Engineer: The target is a DUF309 domain-containing protein from Megalodesulfovibrio gigas.

Target sequence: MLLQAVAAFNARAYWDCHYLLEPLWLADRNPTRDFFKGLIQVAGGLYHVDRNNRAGAVSLLHKGPAYLRPFAPQCQGLDVAACRIQAAAVLEFVQAVPPALPLPALPDTLRPRL

Starting antibody Fv, numbered sequentially along each chain: VH: QVQLVQSGAEVKKPGSSVKVSCKASGGTGDYDLISWVRQAPGQGLEWMGWINALLDMTNYAQKFQGRVIITADESSNTAYMELNSLKSEDTAVYYCAKQRGLFDLGGVSPMRFVLPIWGQGTMVTVSS VL: DIVLTQTPLSLPVSLGDQASISCRSSQSLVSSNGNTYLHWYLQKPGQSPKLLIYKVSNRASGVPDRFSGSGSGTDFTLKISRVEAEDLGVYFCSQTLSKDTETFGAGTKLELK

The predicted pose of the binder on its target:
């Protein structure tokens, strides 16, 4: 259910968010399939940030917003434009950390909300 | 219904590498979570690792860390398992299996899963 | 690492018998959220394994109700109330409590006397 996935995302439960979105993505045979994939990958990128996986974070925070682009500014009640902007800000934060250092905790002010 | 079809049997020499493919088809056709499990002749099951192609994640059993590479090609719905520096004890049937996550609310919980759908297996024989 | 010990390793039966297979874990399989991550698979001769029971007692789709799982903590049991020919094969317990990984027991072969 999309509303449950949004609640999980906003609670920073990004693995749960992915798990809740996966059935919607698998069942969708329309162009909106990429809307669900993009949301999954934004959540996955944030999951990687929290697990200190720089490469995964950079990859998915780039890919996820790209999949969401056709659905901006809004899709299914979600502010896709804001989601893309917030994900880009997180990606910029991650890329500013020197590669030799572990990723610091993501500031609360940078945490995306759906 | 997702079905997993694996590549054919292989005979390899010690020190070489093998790459086994696992193509997902049927039903929706897409897959995102594949585990690899092997079974030596007359032995039990040994989990090797998994890939989540949707999330760009891999995880390997410590025994295989550094020797196993699990990849996926999203456009073809195919996962691959490559095992390097083969030894005779690597002789086994290699299975891919579709993971089903066990949804348990908790946010940052470790991934928990079961394997409801398995490929047919690929026999890899390592001999001199 | 968590070690799963199955007993017996071989269980000869007659069709229609009740069968009981044990799996003992070296550590509790209960997570901090209260769930228990012990699962059962059946591998019939010449076939791939198939999921039978997950989280101790939940039957997978299409699994007959003659299969039941029970147990807690470290001690688990799979029961078959009335063995049929299609139930013959090797039963494996497995756990997925450890950090995104899985381990298996050595297996119990259910076979005709």
């Amino acid at each position: 259910m999309l509303l449950q996935a949004v609640a999980a995302f906003n609670a920073r439960a990004y693995w749960d968010c992915h798990y809740l979105l996966e059935p919607l993505w698998l069942a969708d045979r329309n162009p909106t399939r990429d809307f669900f994939k993009g949301l999954i990958q934004v959540a996955g990128g944030l999951y990687h940030v929290d697990r200190n996986n720089r490469a995964g974070a950079v990859s998915l925070l780039h890919k996820g917003p790209a999949y969401l682009r056709p659905f901006a500014p809004q899709c299914q009640g979600l502010d896709v434009a804001a989601c893309r902007i917030q994900a880009a800000a997180v990606l910029e934060f991650v890329q500013a950390v020197p590669p030799a250092l572990p990723l610091p905790a993501l500031p609360d002010t940078l945490r995306p909300r759906l | 219904q997702v079905q997993l079809v694996q590549s054919g049997a292989e005979v390899k020499k010690p020190g070489s590498s093998v790459k086994v493919s696992c193509k997902a088809s049927g039903g929706t056709g897409d897959y995102d979570l594949i585990s690899w499990v092997r079974q030596a002749p007359g032995q039990g099951l040994e989990w090797m690792g998994w890939i989540n192609a949707l999330l760009d994640m891999t995880n390997y059993a410590q025994k295989f860390q550094g020797r196993v590479i699990i990849t996926a090609d999203e456009s073809s719905n195919t996962a691959y398992m490559e095992l390097n520096s083969l030894k005779s004890e690597d002789t086994a049937v290699y299975y891919c299996a579709k993971q089903r996550g066990l949804f348990d609310l908790g946010g940052v919980s470790p991934m928990r899963f079961v394997l409801p759908i398995w490929g047919q297996g690929t026999m890899v024989t390592v001999s001199s | 690492d968590i070690v799963l010990t199955q007993t017996p390793l071989s269980l000869p039966v007659s069709l229609g018998d009740q069968a009981s297979i044990s799996c003992r874990s070296s550590q509790s399989l209960v997570s901090s959220n209260g769930n228990t991550y012990l699962h059962w698979y059946l591998q019939k001769p010449g076939q791939s394994p198939k999921l039978l029971i997950y989280k101790v007692s939940n039957r997978a789709s299409g699994v007959p109700d003659r299969f039941s799982g029970s147990g807690s903590g470290t001690d688990f049991t799979l029961k078959i109330s009335r063995v049929e020919a299609e139930d013959l094969g090797v039963y494996f317990c497995s756990q997925t409590l450890s950090k995104d990984t899985e381990t298996f027991g050595a297996g119990t072969k259910l076979e005709l006397k």

Analyst: Every structure and outcome here is a computed prediction, with no laboratory measurement behind it.

Engineer: The first step is heavy L54M, in CDR-H2. What does it do?

Analyst: Leu54 rests against the target's Trp25, Lys37 and Ile40, with a backbone hydrogen bond to Gln41. The substitution is predicted to impair binding. Methionine reaches the same residues but loses the hydrogen bond, so its flexible chain may seat the loop less precisely.

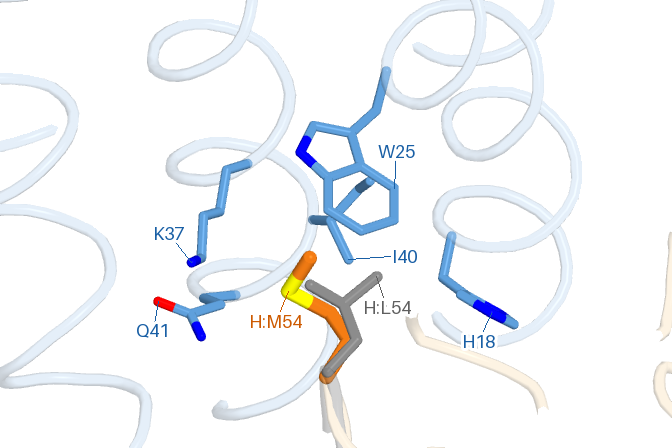
Heavy L54M, old side chain gray and new one orange, with the target's His18, Trp25, Lys37, Ile40 and Gln41 in blue. Throughout, dashed lines are the polar contacts of just the one model drawn; the text counts only contacts that most of the models share.

Engineer: What about heavy V108E, in CDR-H3?

Analyst: Val108 only grazes the target's Arg12. With glutamate, binding is predicted to weaken, and no reliable pose emerges. A charge may be unwelcome here, even near an arginine, but there are no contacts to confirm that.

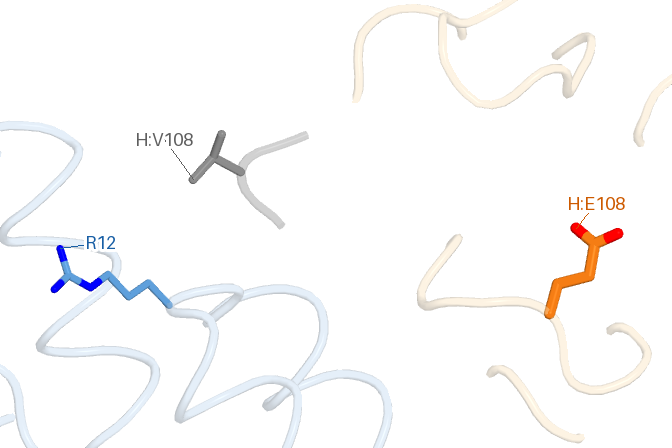
Heavy V108E near the target's Arg12, with the variant overlaid on the earlier pose.

Engineer: And light D100A, in CDR-L3?

Analyst: Light Asp100 has no consistent contact with the target. Alanine is predicted to impair binding and leaves the antibody's placement uncertain. The contacts don't explain why.

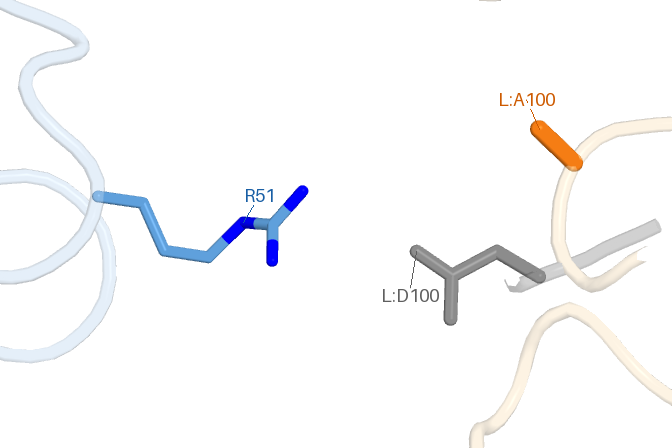
Light D100A with the target's Arg51.

Engineer: What happens with heavy G101R, in CDR-H3?

Analyst: Gly101 makes a backbone hydrogen bond to the target's Tyr19. Arginine is predicted to improve binding and joins the baseline. It lies against the target's Glu22 and forms a salt bridge with it, while heavy Asp104 takes up a backbone bond to Tyr19. The likely benefit is a charge partner for Glu22 without giving up Tyr19.

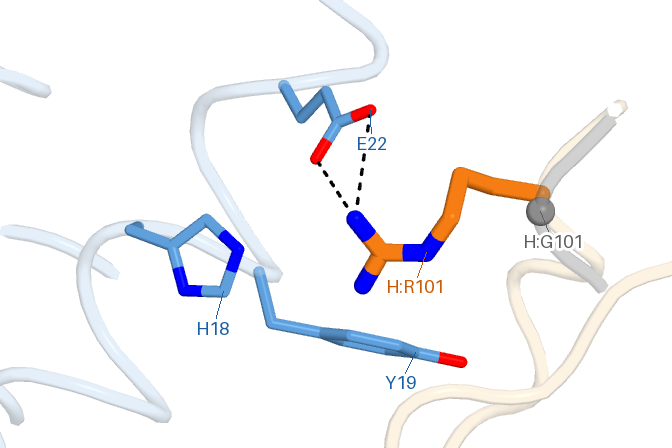
Heavy G101R with the target's His18, Tyr19 and Glu22, the old binder overlaid on the new pose.

Engineer: How does heavy L54S compare with that baseline?

Analyst: Leucine touches the target's Trp25, Lys37, Ile40 and Gln41. The prediction for serine is impaired binding. It keeps only Trp25, and the antibody shifts: heavy Leu55 leaves the target's Trp15 for Ile40, and heavy Asp56 loses its hydrogen bond to Ser59. A small polar group probably cannot fill leucine's space.

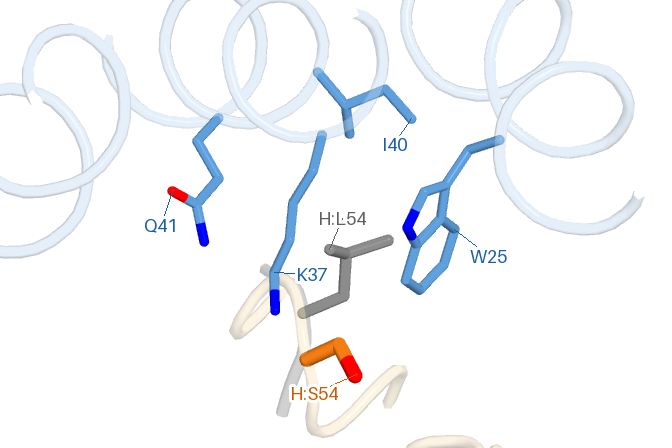
Heavy L54S with the target's Trp25, Lys37, Ile40 and Gln41.

Engineer: Two residues along, what does heavy D56H do?

Analyst: Asp56 hydrogen-bonds to the target's Ser59 and forms a salt bridge with Lys63. Predicted binding improves, so histidine is carried forward. Its ring lies against the target's Gly56, Ser59 and Leu60. Glycine leaves room on a helix for a flat ring, and that packing may be worth more than the lost salt bridge.

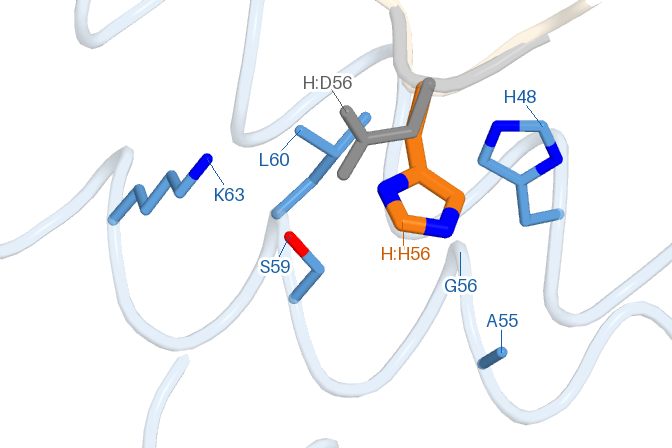
Heavy D56H with the target's His48, Ala55, Gly56, Ser59, Leu60 and Lys63.

Engineer: What if heavy D30N, R101L and F103V come together?

Analyst: Asp30, in CDR-H1, pairs with the target's Arg33, and Arg101 with Glu22. Phe103, in CDR-H3, covers the target's Tyr19, Glu22, Pro23 and Leu26. The combination is predicted to impair binding severely, with no dependable pose. Removing charge pairs while shrinking an aromatic side chain could explain it, though the effects cannot be separated.

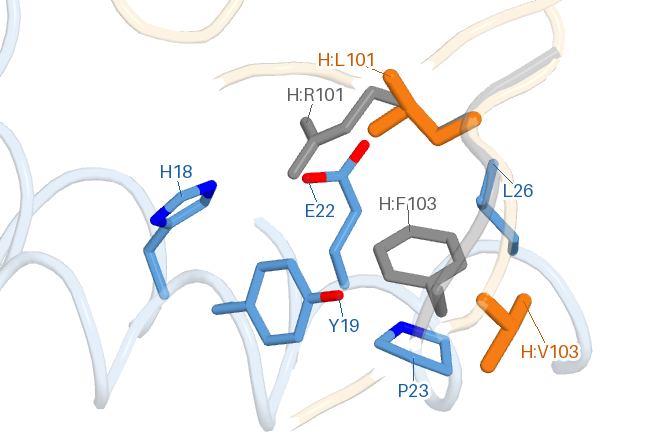
Heavy F103V and R101L, overlaid on the earlier pose, with the target's His18, Tyr19, Glu22, Pro23 and Leu26.

Engineer: And heavy Q99V, at the base of CDR-H3?

Analyst: Gln99 makes no regular contact with the target. Valine is predicted to impair binding. It makes none either, yet the pose moves, and heavy Leu54 loses the target's Ile40 and Gln41. The effect is presumably indirect, perhaps through the loop's shape.

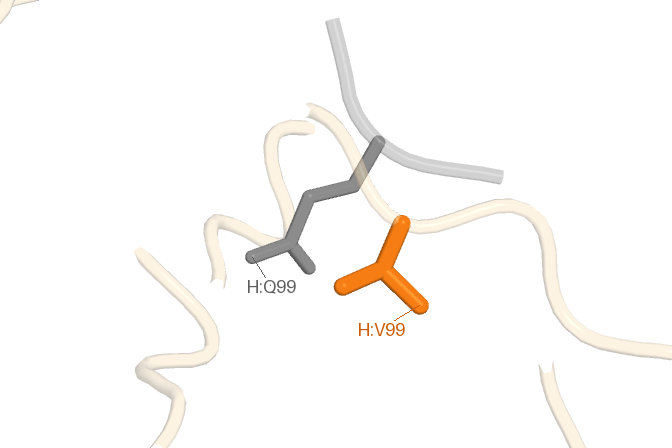
Heavy Q99V, with no target residue near enough to draw.

Engineer: How does heavy L54F fare?

Analyst: Leu54 still sits against the target's Trp25, Lys37 and Ile40, bonded to Gln41. Binding is predicted to suffer with phenylalanine. The ring touches Trp25, Lys37 and Gln41 but misses Ile40. The antibody shifts, and the target's Lys37 trades its salt bridge with heavy framework Glu74 for one with heavy Asp30. The ring may be too bulky to sit as leucine does.

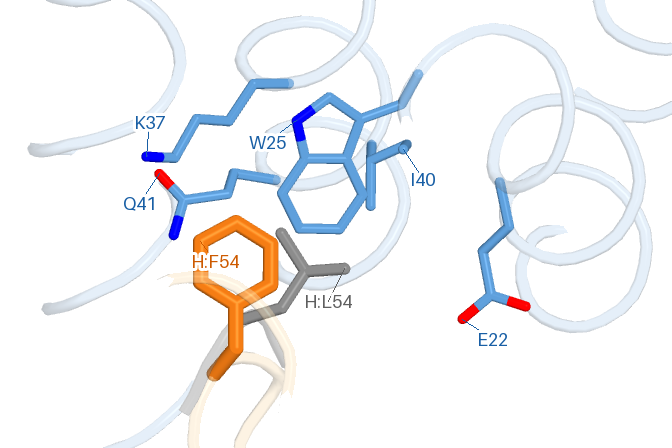
Heavy L54F with the target's Glu22, Trp25, Lys37, Ile40 and Gln41.

Engineer: And heavy L54V?

Analyst: This replaces the same leucine contacts, and it is predicted to impair binding greatly. Valine merely brushes the target's Trp25, Lys37, Gln41 and Leu60. In the shifted pose, heavy His56 no longer lies against Gly56 and Ser59. Valine is shorter and branches nearer the backbone, suggesting that shape matters here as well as hydrophobicity.

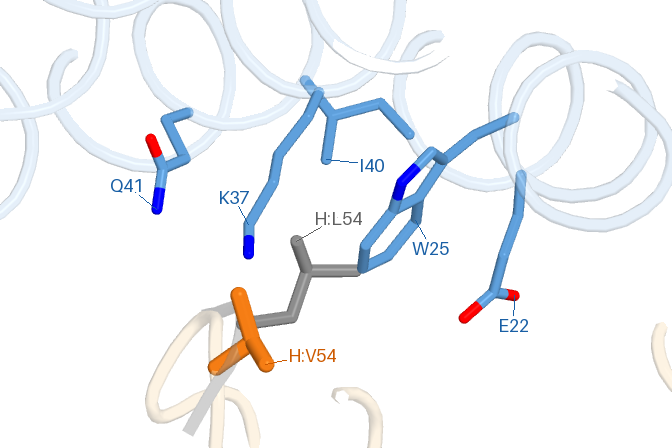
Heavy L54V with the target's Glu22, Trp25, Lys37, Ile40 and Gln41.

Engineer: What comes of heavy D30N, H56D and P110K together?

Analyst: Asp30 pairs with the target's Arg33, His56 lies on Gly56, Ser59 and Leu60, and Pro110, in CDR-H3, skims Tyr19. The set is predicted to impair binding. Asn30 has no lasting contact, and Lys110 only grazes the target's Trp15 and Tyr19. Asp56 regains its bonds to Ser59 and Lys63, while heavy Glu74 loses its salt bridge to Lys63. Undoing the histidine probably contributes, given the earlier single substitution, but the others may too.

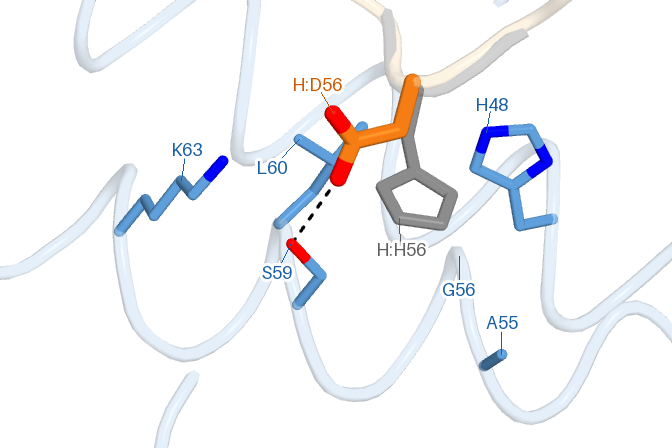
Heavy H56D with the target's His48, Ala55, Gly56, Ser59, Leu60 and Lys63.

Engineer: What about heavy D32N and A53Q with light D100S?

Analyst: Heavy Asp32, in CDR-H1, rests on the target's Trp25. Neither heavy Ala53, in CDR-H2, nor light Asp100 holds a contact. Together the substitutions are predicted to improve binding greatly, and all three enter the baseline. Asn32 stays on Trp25, Gln53 lightly touches Gln41, and light Ser100 remains off the target. Heavy Arg101 gains a hydrogen bond to the target's His18, and heavy Gly107 a backbone bond to Tyr19. Asp32 lies near the target's Glu22 in the starting design, so removing its charge may ease repulsion, but no one substitution can take the credit.

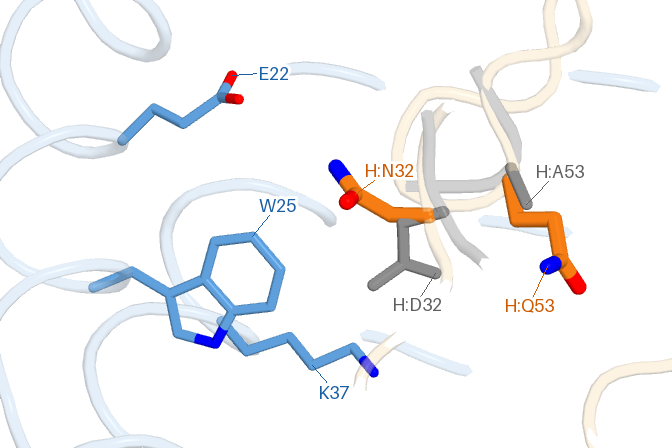
Heavy D32N and A53Q with the target's Glu22, Trp25 and Lys37.

Engineer: From there, what do heavy N32G, R101I and D104G do?

Analyst: Asn32 touches the target's Trp25, Arg101 bonds to His18 and Glu22, and Asp104 makes a backbone bond to Tyr19. Predicted binding falls sharply, and the complex has no trustworthy pose. Isoleucine cannot replace arginine's polar bonds, and the glycines may loosen the loops, though their shares are unknown.

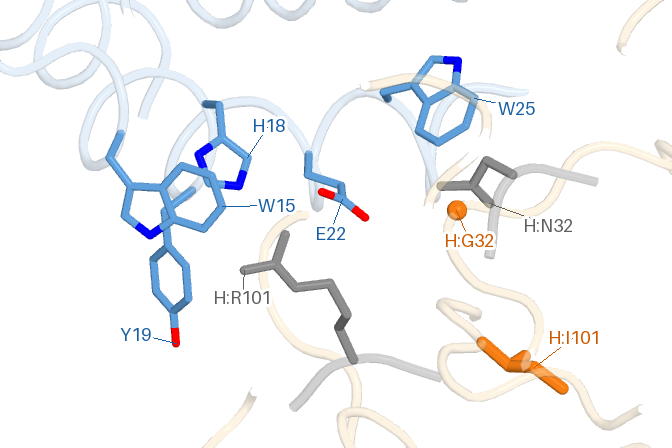
Heavy R101I and N32G, overlaid on the earlier pose, with the target's Trp15, His18, Tyr19, Glu22 and Trp25.

Engineer: What does heavy D30N do alone?

Analyst: Asp30 lies against the target's Trp25 and forms a salt bridge with Arg33. The substitution is predicted to impair binding. Asparagine touches Trp25 and Leu26 but loses the salt bridge, and heavy Asn32 slips off Trp25. Since the side chains are similar in size, the negative charge is probably what counts.

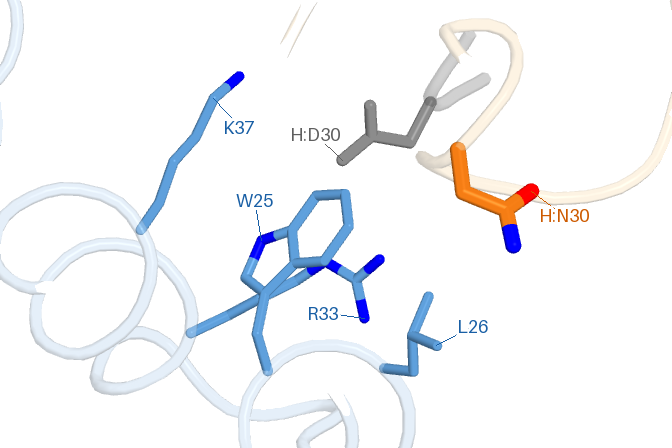
Heavy D30N with the target's Trp25, Leu26, Arg33 and Lys37.

Engineer: And heavy L102I, F103N and D104S, neighbors in CDR-H3?

Analyst: Leu102 and Asp104 make backbone bonds to the target's Tyr19, while Phe103 spans Tyr19, Glu22, Pro23 and Leu26. This step is predicted to impair binding substantially. Ile102 loses contact, Asn103 has just a backbone bond to Tyr19, and Ser104 hardly reaches it. Losing the ring's broad packing is a plausible cause, although its neighbors change too.

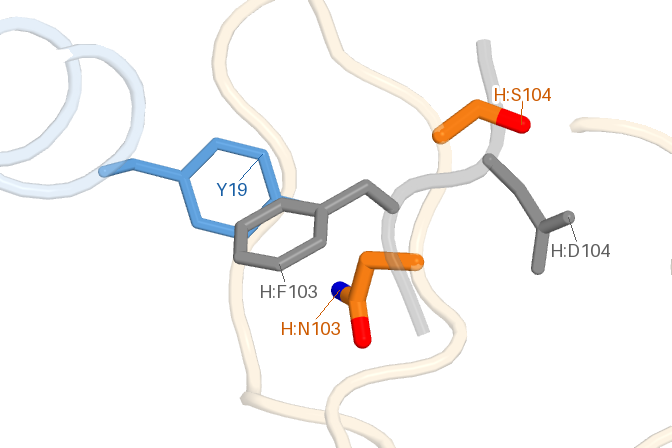
Heavy F103N and D104S with the target's Tyr19, the old binder overlaid on the new pose.

Engineer: How do heavy M57S, F103M and V108K fare?

Analyst: Met57, in CDR-H2, contacts the target's Trp15 and His48, and Phe103 covers Tyr19, Glu22, Pro23 and Leu26. Val108 now nestles against Trp15, Asp16 and Tyr19, with a backbone bond to Trp15. A large loss of binding is predicted. Ser57 only grazes His48, Met103 keeps just Tyr19 and Pro23, and Lys108 scarcely meets Asp16. Packing thins at every substituted site, which probably adds up.

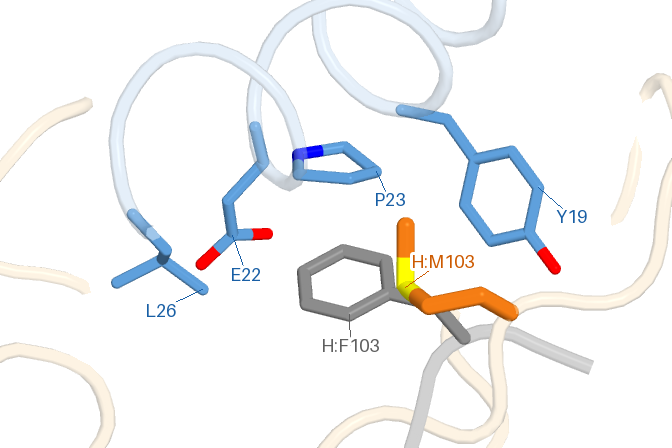
Heavy F103M with the target's Tyr19, Glu22, Pro23 and Leu26.

Engineer: What about heavy L54A?

Analyst: In this baseline, Leu54 touches the target's Glu22, Trp25, Lys37 and Ile40 and bonds to Gln41. Alanine is predicted to impair binding severely. It keeps Trp25 and the backbone bond but loses the rest, and heavy His56 comes away from the target's Gly56 and Ser59. The backbone bond apparently cannot make up for leucine's packing.

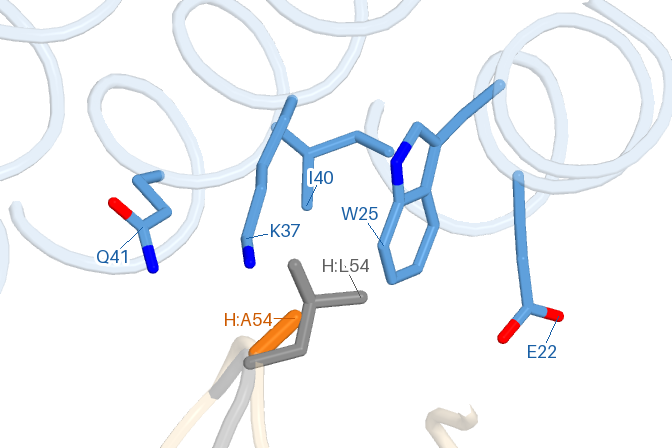
Heavy L54A with the target's Glu22, Trp25, Lys37, Ile40 and Gln41.

Engineer: Which design is best overall?

Analyst: The one carrying heavy D32N, A53Q, D56H and G101R with light D100S. It is predicted to bind far better than the start, with a confidently modelled interface.

Final sequences: VH: QVQLVQSGAEVKKPGSSVKVSCKASGGTGDYNLISWVRQAPGQGLEWMGWINQLLHMTNYAQKFQGRVIITADESSNTAYMELNSLKSEDTAVYYCAKQRRLFDLGGVSPMRFVLPIWGQGTMVTVSS VL: DIVLTQTPLSLPVSLGDQASISCRSSQSLVSSNGNTYLHWYLQKPGQSPKLLIYKVSNRASGVPDRFSGSGSGTDFTLKISRVEAEDLGVYFCSQTLSKSTETFGAGTKLELK

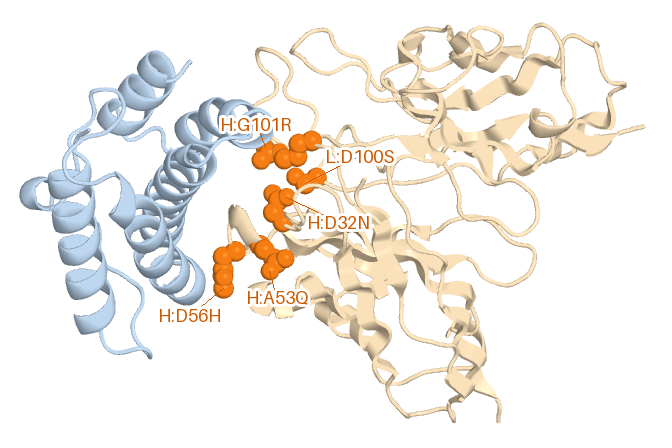
The whole final complex, target pale blue and binder pale orange, with side chains that differ from the start as orange spheres.

Engineer: So what does this target want from a binder?

Analyst: The predictions favor a heavy-chain interface that fits closely against the target's helices. Heavy position 54 wants leucine, beside the target's Trp25, Lys37 and Ile40, since smaller, more flexible and aromatic replacements all fare worse. Heavy 56 prefers histidine to aspartate against Gly56, Ser59 and Leu60. Charge helps where it has a partner, as with heavy Arg101 at the target's Glu22 and heavy Asp30 at Arg33. Heavy Glu74 also pairs with the target's Lys37 and Lys63, though no step changes it.

Heavy Leu55, Met57, Val108 and Met111 surround the target's Trp15 with hydrophobic side chains, while CDR-H3 holds Tyr19 through backbone bonds and the Phe103 ring. Support for Met57 and Phe103 comes only from combined substitutions, as does support for heavy Asn32, heavy Gln53 and light Ser100, which are best kept together.

The predictions argue against neutralizing heavy Asp30, putting a charge at heavy 108 or thinning the packing around the target's Trp15 and Tyr19. They also advise care with residues such as heavy Gln99, which can affect the pose without a direct hold on the target.